# Mutating a nanobody against a BolA/IbaG family protein

How does a binder grip a surface where greasy side chains sit among charged ones? That is the problem posed by this largely helical site on a BolA/IbaG family iron-sulfur metabolism protein, where a nanobody must cover exposed hydrocarbon without leaving nearby charges short of partners or water. All structures and outcomes here come from computation rather than measurement.

Target sequence: MTPVEITALIRRALPDAHVEAFDRTGTHDHYNLKIISKGFAGLAPLDRHRLVYKALGEALDDGRLHAVELITQTPDVM

Starting nanobody: QVQLQESGGGLVQAGGSLRLSCAASGTISRISPAGWYRQAPGKERELVASILRNGEIDYADSVKGRFTISRDNAKNTVYLQMNSLKPEDTAVYYCAVLKSKGRGSSGGDFYWGQGTQVTVSS

Computed backbone of the complex, before any changes:
Amino acid sequence: MTPVEITALIRRALPDAHVEAFDRTGTHDHYNLKIISKGFAGLAPLDRHRLVYKALGEALDDGRLHAVELITQTPDVM
Amino acid sequence: QVQLQESGGGLVQAGGSLRLSCAASGTISRISPAGWYRQAPGKERELVASILRNGEIDYADSVKGRFTISRDNAKNTVYLQMNSLKPEDTAVYYCAVLKSKGRGSSGGDFYWGQGTQVTVSS
Repeated sequence: MTPVEITALIRRALPDAHVEAFDRTGTHDHYNLKIISKGFAGLAPLDRHRLVYKALGEALDDGRLHAVELITQTPDVM
Repeated sequence: QVQLQESGGGLVQAGGSLRLSCAASGTISRISPAGWYRQAPGKERELVASILRNGEIDYADSVKGRFTISRDNAKNTVYLQMNSLKPEDTAVYYCAVLKSKGRGSSGGDFYWGQGTQVTVSS
């Protein structure tokens, strides 16, 4: 699964998301993801992770993604 | 296929302490994000404390400095140490473990425990 496809899935839930994807293993299924969205505002970190996991859920369930490590941030602009 | 068993609730006087445990069984990742929610009568369920896969911890403002979340990966268990308890802490406490991967399940939902009652008397 490519970073473009990952970004597209995340943007279904977080339309403004900026996604930086790093392929940890070179196998296109283990990623470090840094995600920046206004949609994280007011959410505790666990709820932010839940939102992202839900957006990626089909790919996680069918094995297109095997593992993701997440950094979730709000934009610098208030 | 994943079961969460909470324990450690009960009745305690204000200023007292309780330790909640949540043991996970079945096919569950030891590194799944986890947390504790609580629900008082007539109120919505609220997040109290969470611990992420990387060990990052977050608390609700109302419990900071009094509650401590921890996780024992070897035992697949999450704990909530509750000190300096107040009557407003009275609620049913629920363990939540984030579904990240599994047969027939979607990521982005929680496995929930049955809840354990915590009652703090004045």

Residues are numbered sequentially along each chain, without an antibody numbering scheme. At the start, the nanobody's CDR2 loop and nearby framework meet the target's Pro45 and Leu46, while CDR3 lies across its Arg50 and Tyr53. Each step mutates the running best and is compared with it.

## Step 1: arginine in place of Ser100

What does a long, positive side chain do in the binder's CDR3? The mutation is predicted to be tolerated, with no real gain, and is not kept. Arginine rests on the target's Tyr53, as serine does. The binder's Asp109 trades its salt bridge with target Arg50 for one with Lys54, while binder Ser106 loses a backbone hydrogen bond to target Asp61.

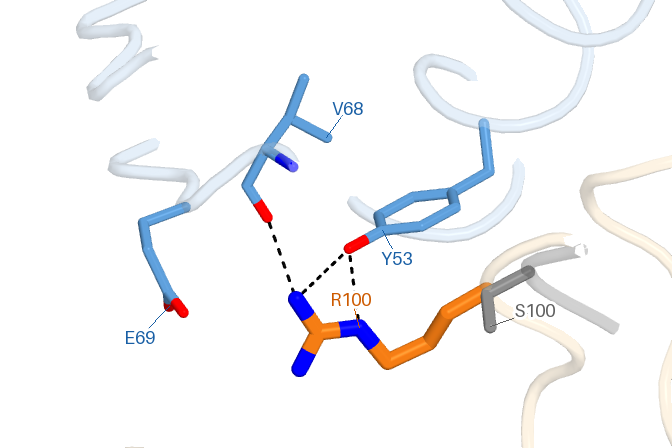
Arginine in place of Ser100 near the target's Tyr53, Val68 and Glu69, with the old side chain gray, the new one orange and target residues blue. Here and below, any dashes link polar atoms that lie close in one sampled model; a bond that most other predictions lack is treated as absent in the text.

## Step 2: threonine in place of Ser100, leucine in place of Ser105

How do two bulkier CDR3 residues fare? The pair outperforms the starting design in silico and becomes the running best. Position 100 still lies against the target's Tyr53, and position 105 still only grazes Asp61. Threonine's extra methyl group may fit the aromatic ring more snugly, but the contacts show no clear cause, and neither mutation can be credited alone.

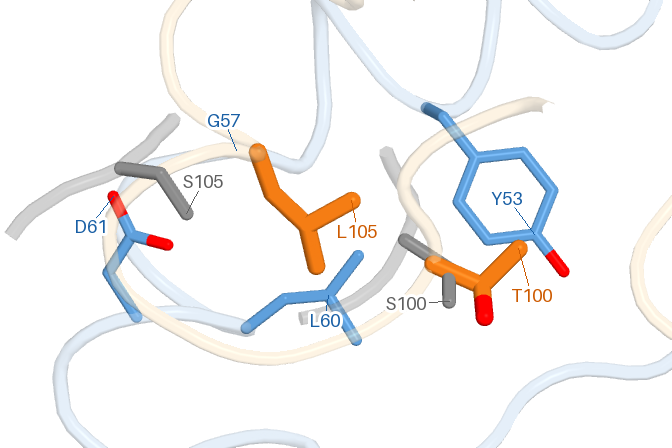
Threonine in place of Ser100 and leucine in place of Ser105, with the target's Tyr53, Gly57, Leu60 and Asp61.

## Step 3: histidine in place of Arg53

What happens when a compact ring replaces this CDR2 arginine? Predicted binding is essentially unchanged, and Arg53 stays. Histidine gives up the salt bridge to the target's Glu69 but still leans on that residue and also reaches Leu70. The added packing may offset the lost charge pair.

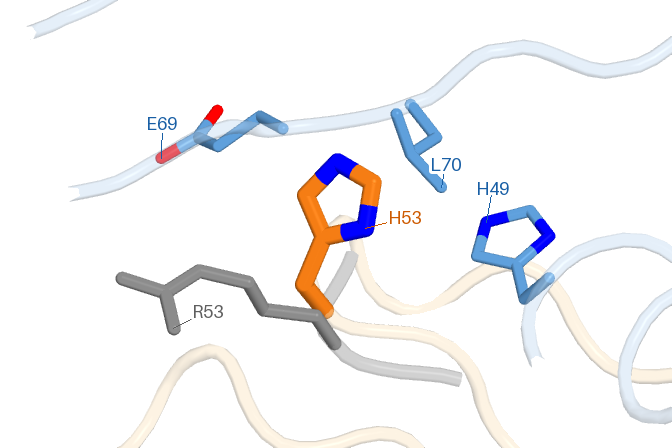
Histidine in place of Arg53, with the target's His49, Glu69 and Leu70.

## Step 4: leucine in place of Phe110

How does an aliphatic side chain compare with an aromatic one late in CDR3? Leucine is predicted to strengthen binding and is carried forward. Phenylalanine touches the target's Leu46 and Arg50, whereas leucine touches only Arg50. The binder's framework Tyr37 now lies against Leu46 and hydrogen-bonds to Arg50, so the smaller residue may make room for a neighbor that offers both a ring and a hydroxyl.

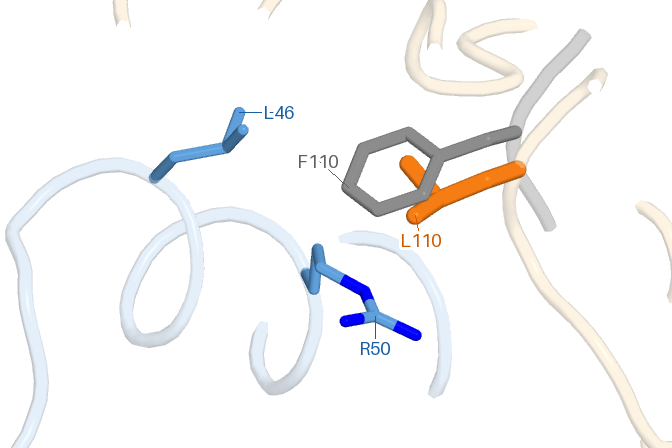
Leucine in place of Phe110, with the target's Leu46 and Arg50.

## Step 5: lysine in place of Arg53, methionine in place of Ser106

What comes of a different positive residue in CDR2 and a greasier one in CDR3? Together they underperform in silico and are dropped. Lysine preserves both packing and the salt bridge with the target's Glu69, while methionine merely brushes Asp61. Target Arg50 gains a backbone hydrogen bond from binder Gly108 but loses its links to binder Tyr37 and Asp109. Either mutation could be responsible.

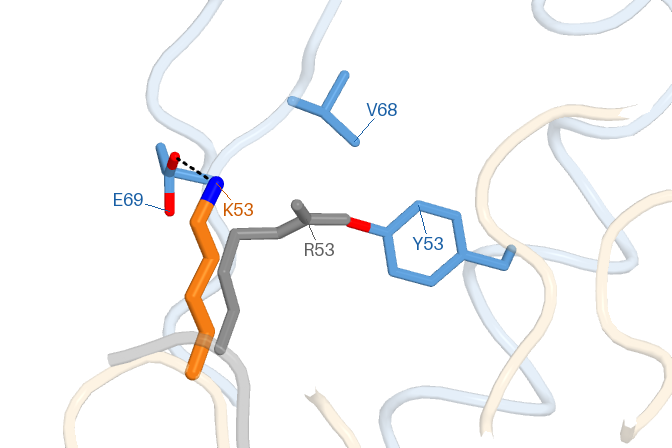
Lysine in place of Arg53, with the target's Tyr53, Val68 and Glu69.

## Step 6: methionine in place of Leu52

Does the shape of this hydrophobic CDR2 residue matter? Methionine is predicted to weaken binding, so Leu52 remains. It keeps leucine's contacts with the target's Pro45 and His49 and even adds Leu46. The contacts therefore do not explain the loss, although a flexible chain may cost more to hold still than a branched one.

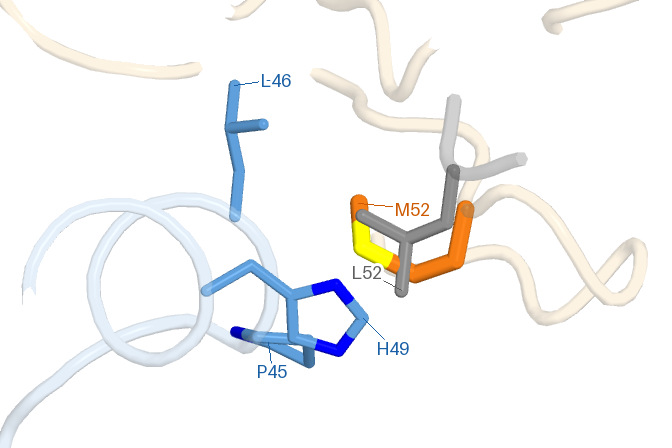
Methionine in place of Leu52, with the target's Pro45, Leu46 and His49.

## Step 7: isoleucine in place of Leu52, leucine in place of Arg53

What follows when two CDR2 neighbors change together? The combination is predicted to be severely damaging and is discarded. No reliable binding arrangement emerges, so new contacts cannot be read. Isoleucine branches closer to the backbone, which may spoil the fit at the target's Pro45 and His49, and leucine cannot pair with Glu69's charge.

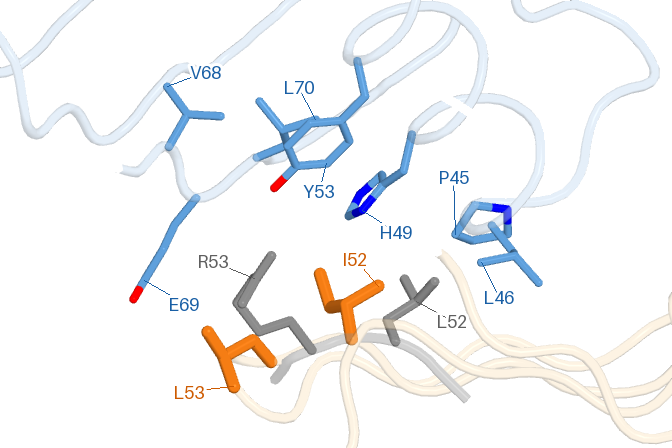
Isoleucine in place of Leu52 and leucine in place of Arg53, with target residues including Pro45, His49 and Glu69.

## Step 8: threonine in place of Arg53

How does a short polar residue serve here in CDR2? It underperforms the running best in silico and is set aside. Threonine has no lasting contact with the target, suggesting that it is too short to rest on Glu69 as arginine and histidine do. Contacts around target Arg50 also rearrange as in step 5.

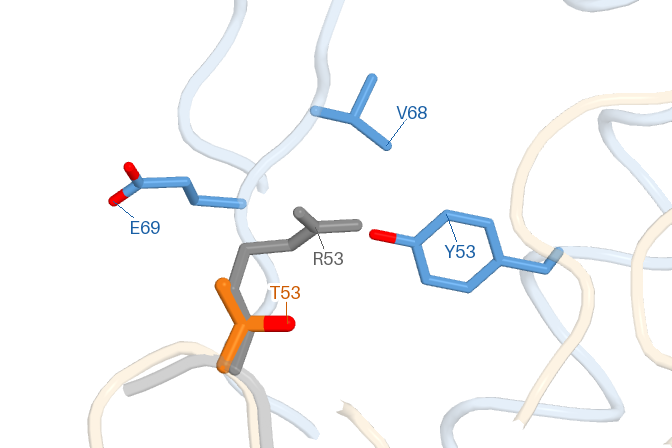
Threonine in place of Arg53, with the target's Tyr53, Val68 and Glu69.

## Step 9: arginine in place of Ser29

What does an added charge in CDR1 do? The mutation is predicted to be damaging and is not retained. Neither serine nor arginine touches the target steadily, yet the binder's Tyr37 and Asp109 lose their hold on target Arg50. Any effect is presumably indirect, and the local contacts give no reason for it.

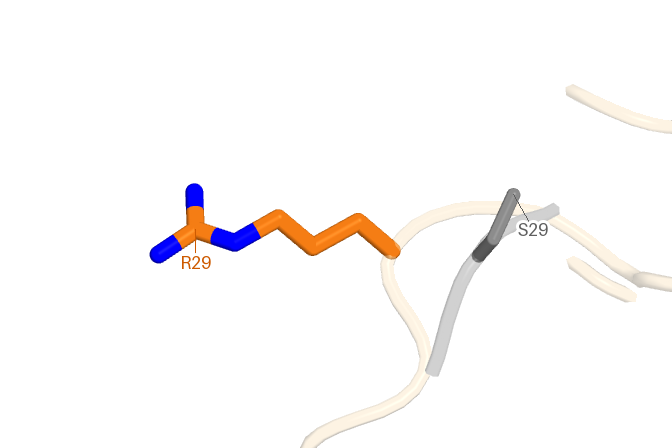
Arginine in place of Ser29, with the old binder laid onto the new pose and no target residue close enough to draw.

## Step 10: serine in place of Arg53

How does the smallest hydroxyl-bearing residue fare in CDR2? Serine is predicted to weaken binding, and arginine stays. Like threonine, it loses the target's Glu69, probably for lack of reach, while binder Tyr37 and Asp109 let go of target Arg50. New backbone hydrogen bonds, from binder Leu105 to Asp61 and from Gly108 to Arg50, apparently do not compensate.

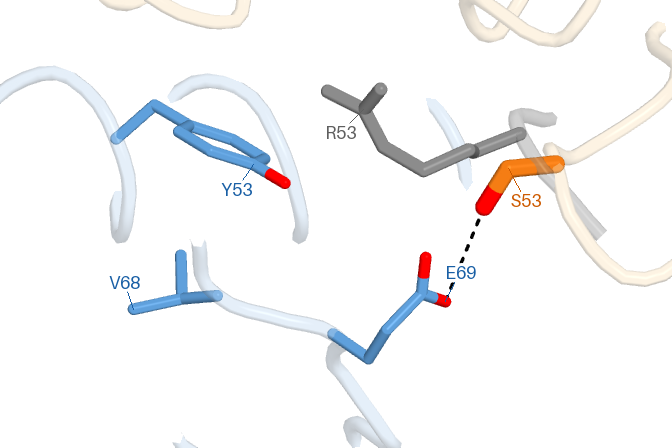
Serine in place of Arg53, with the target's Tyr53, Val68 and Glu69.

## Step 11: lysine in place of Asp58, proline in place of Gly102

What results from reversing a CDR2 charge while stiffening CDR3? This variant underperforms badly in silico and is dropped, with no dependable model of the complex. In the running best, Asp58 sits against the target's Pro45, and Gly102 skims Leu60 and Asp61. Lysine may fit poorly, or proline may forbid a backbone shape that glycine allows.

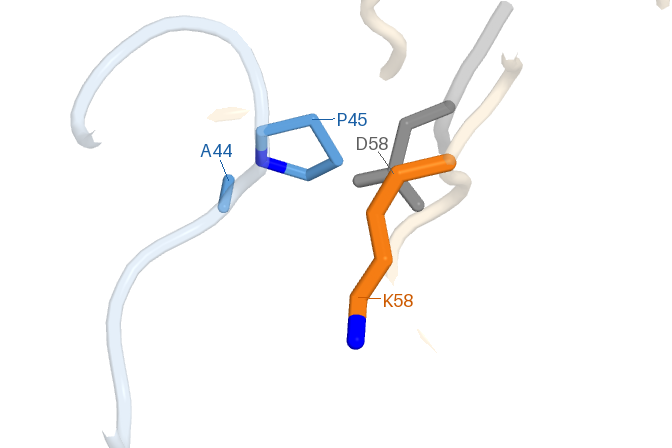
Lysine in place of Asp58, with the target's Ala44 and Pro45.

## Step 12: tyrosine in place of Leu98, lysine in place of Arg103

How does CDR3 respond to a new ring and an exchange of positive residues? The pair is predicted to weaken binding sharply and is rejected. The variant cannot be placed on the target with confidence. Leu98 nestles among the target's His49, Arg50 and Tyr53, whereas Arg103 hardly meets Gly57. Crowding by tyrosine is thus the likelier cause, though it is not tested alone.

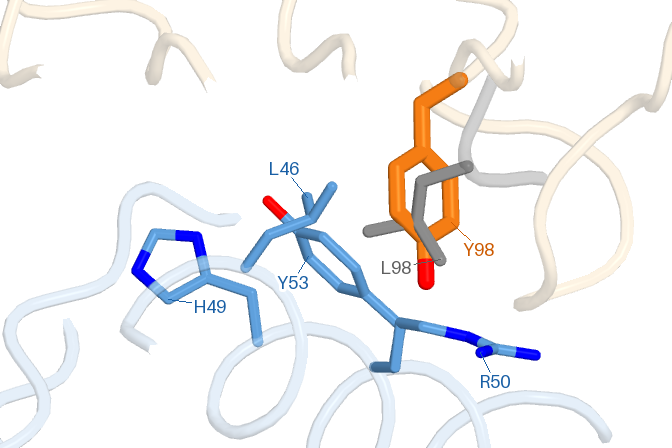
Tyrosine in place of Leu98, with the target's Leu46, His49, Arg50 and Tyr53.

## Step 13: serine in place of Arg53, phenylalanine in place of Leu110

What if serine in CDR2 accompanies the original CDR3 phenylalanine? The design underperforms in silico, leaving the running best unchanged. Serine manages a hydrogen bond to the target's Glu69 this time, but no packing or salt bridge. Phenylalanine regains target Leu46, while Arg50 loses binder Tyr37's hydrogen bond and Asp109's packing. The result agrees with steps 4 and 10, where each residue is the less favored choice.

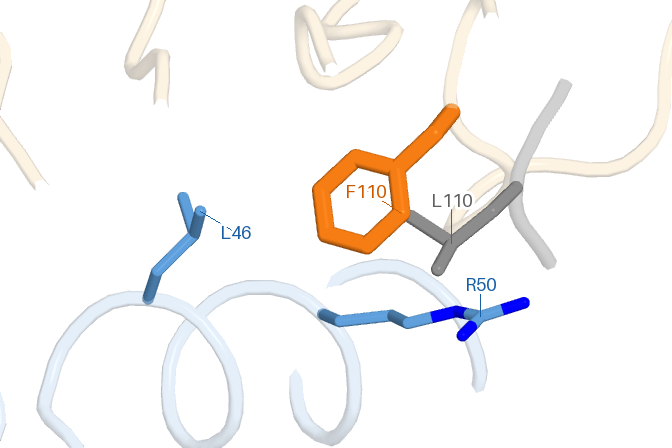
Phenylalanine in place of Leu110, with the target's Leu46 and Arg50.

## Step 14: valine in place of Thr100, proline in place of Gly102

What do two nonpolar replacements do to CDR3? They are predicted to be strongly damaging, and neither is kept. Valine stays on the target's Tyr53 and proline settles against Leu60, but binder Tyr37 loses its contacts with target Leu46 and Arg50. Proline also appears in step 11, which casts suspicion on a stiffened loop, although the loss of threonine's hydroxyl may matter too.

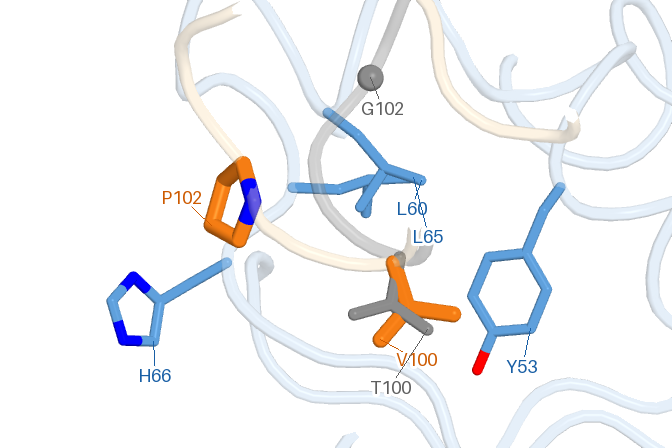
Valine in place of Thr100 and proline in place of Gly102, with the target's Tyr53, Leu60, Leu65 and His66 and the old binder laid onto the new pose.

## Step 15: methionine in place of Ser50, tryptophan in place of Leu110

How does added bulk in both CDR2 and CDR3 fare? Predicted binding weakens greatly, and the pair is discarded. No trustworthy pose is found. Ser50 ordinarily lies against the target's Leu46 and Leu110 against Arg50, so either enlargement could overfill an already close fit.

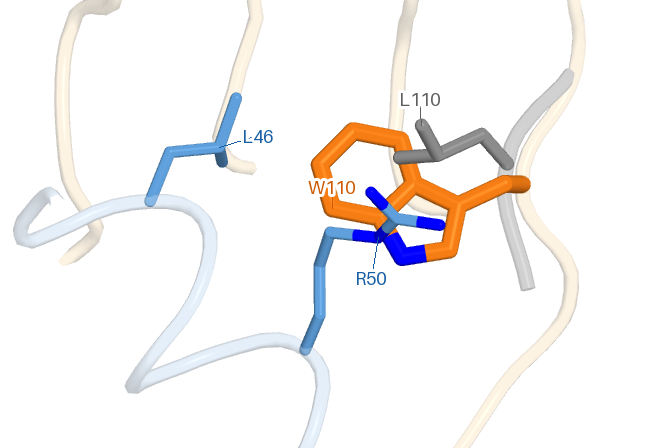
Tryptophan in place of Leu110, with the target's Leu46 and Arg50 and the variant laid onto the earlier design's pose.

## Step 16: methionine in place of Gly35

What happens when this CDR1 glycine acquires a long side chain? The mutation is predicted to be highly damaging and is not adopted. Gly35 just reaches the target's Leu46, and with methionine the complex has no credible arrangement. The space above glycine may be what lets Leu46 settle against the nanobody.

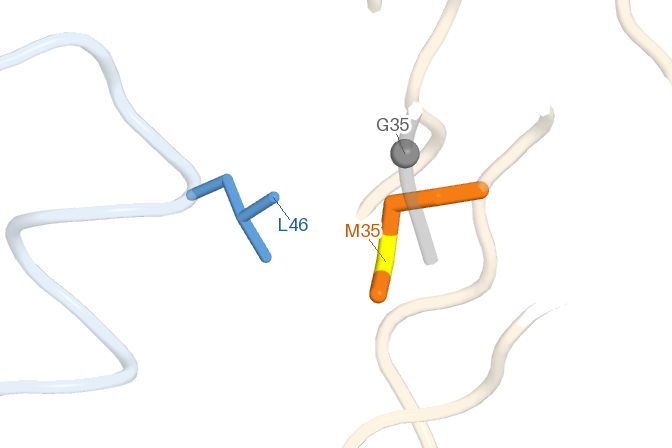
Methionine in place of Gly35, with the target's Leu46.

## Step 17: glycine in place of Leu110

What does removing this CDR3 side chain do? Glycine underperforms in silico, so leucine stays. Position 110 loses the target's Arg50, binder Asp109 stops packing there, and the nanobody shifts. Its Lys99 gains a salt bridge to target Asp61, and its Thr100 and Gly102 form backbone hydrogen bonds with target Val68 and His66. These seem not to make up for the lost cover over Arg50.

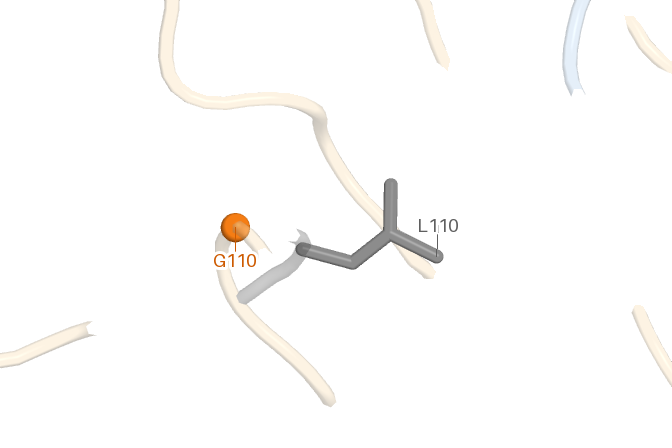
Glycine in place of Leu110, with the old binder laid onto the new pose and no target residue close enough to draw.

## Step 18: alanine in place of Gly107

What difference does one methyl group make in CDR3? Alanine is predicted to be strongly advantageous and becomes the running best. Glycine has no steady target contact, whereas alanine tucks against the target's Tyr53 and Leu60, probably covering exposed hydrophobic surface and steadying the loop.

Nearby, binder Leu105 now rests on target Glu58, Gly108 forms a backbone hydrogen bond to Arg50, and Asp109 pairs with Lys54. Binder Tyr37 loses its contacts with Leu46 and Arg50, and Asp109 its packing on Arg50, so these are evidently dispensable in this design.

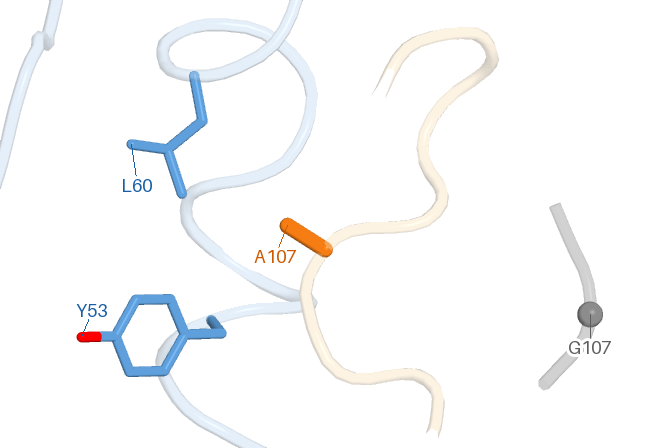
Alanine in place of Gly107, with the target's Tyr53 and Leu60 and the old binder laid onto the new pose.

## The resulting design

The overall best carries Thr100, Leu105, Ala107 and Leu110. It far outperforms the start in silico, and its interface is modelled with confidence.

Final nanobody: QVQLQESGGGLVQAGGSLRLSCAASGTISRISPAGWYRQAPGKERELVASILRNGEIDYADSVKGRFTISRDNAKNTVYLQMNSLKPEDTAVYYCAVLKTKGRGLSAGDLYWGQGTQVTVSS

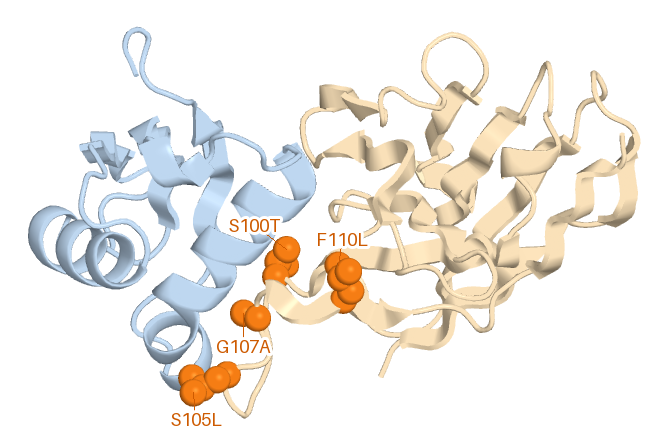
The whole final complex, with the target pale blue, the binder pale orange and side chains that differ from the start as orange spheres.

## What this target wants from a binder

The predictions favor closely fitted, modestly sized side chains over the target's Pro45, Leu46, His49, Arg50, Tyr53 and Leu60. The binder's Leu47, Leu52 and Leu98 supply branched hydrocarbon, alongside small Ser50 and with Asp58 against Pro45. Leucine suits position 110 better than phenylalanine or glycine, and alanine at 107 fits against Tyr53 and Leu60. Threonine at 100 and leucine at 105 are supported as a pair.

Among the target's charges, the favored design pairs binder Asp109 with Lys54 and binder Arg53 with Glu69, while CDR3 backbone groups hydrogen-bond to Arg50 and Asp61. Histidine can also serve at binder position 53, apparently through packing.

The predictions argue against serine or threonine at that position, methionine at 35 or 52, and arginine at 29. Proline at 102 and larger residues at 50 and 98 are also suspect, though each appears only with another mutation. Throughout, a good fit seems to matter more than extra bulk or additional contacts.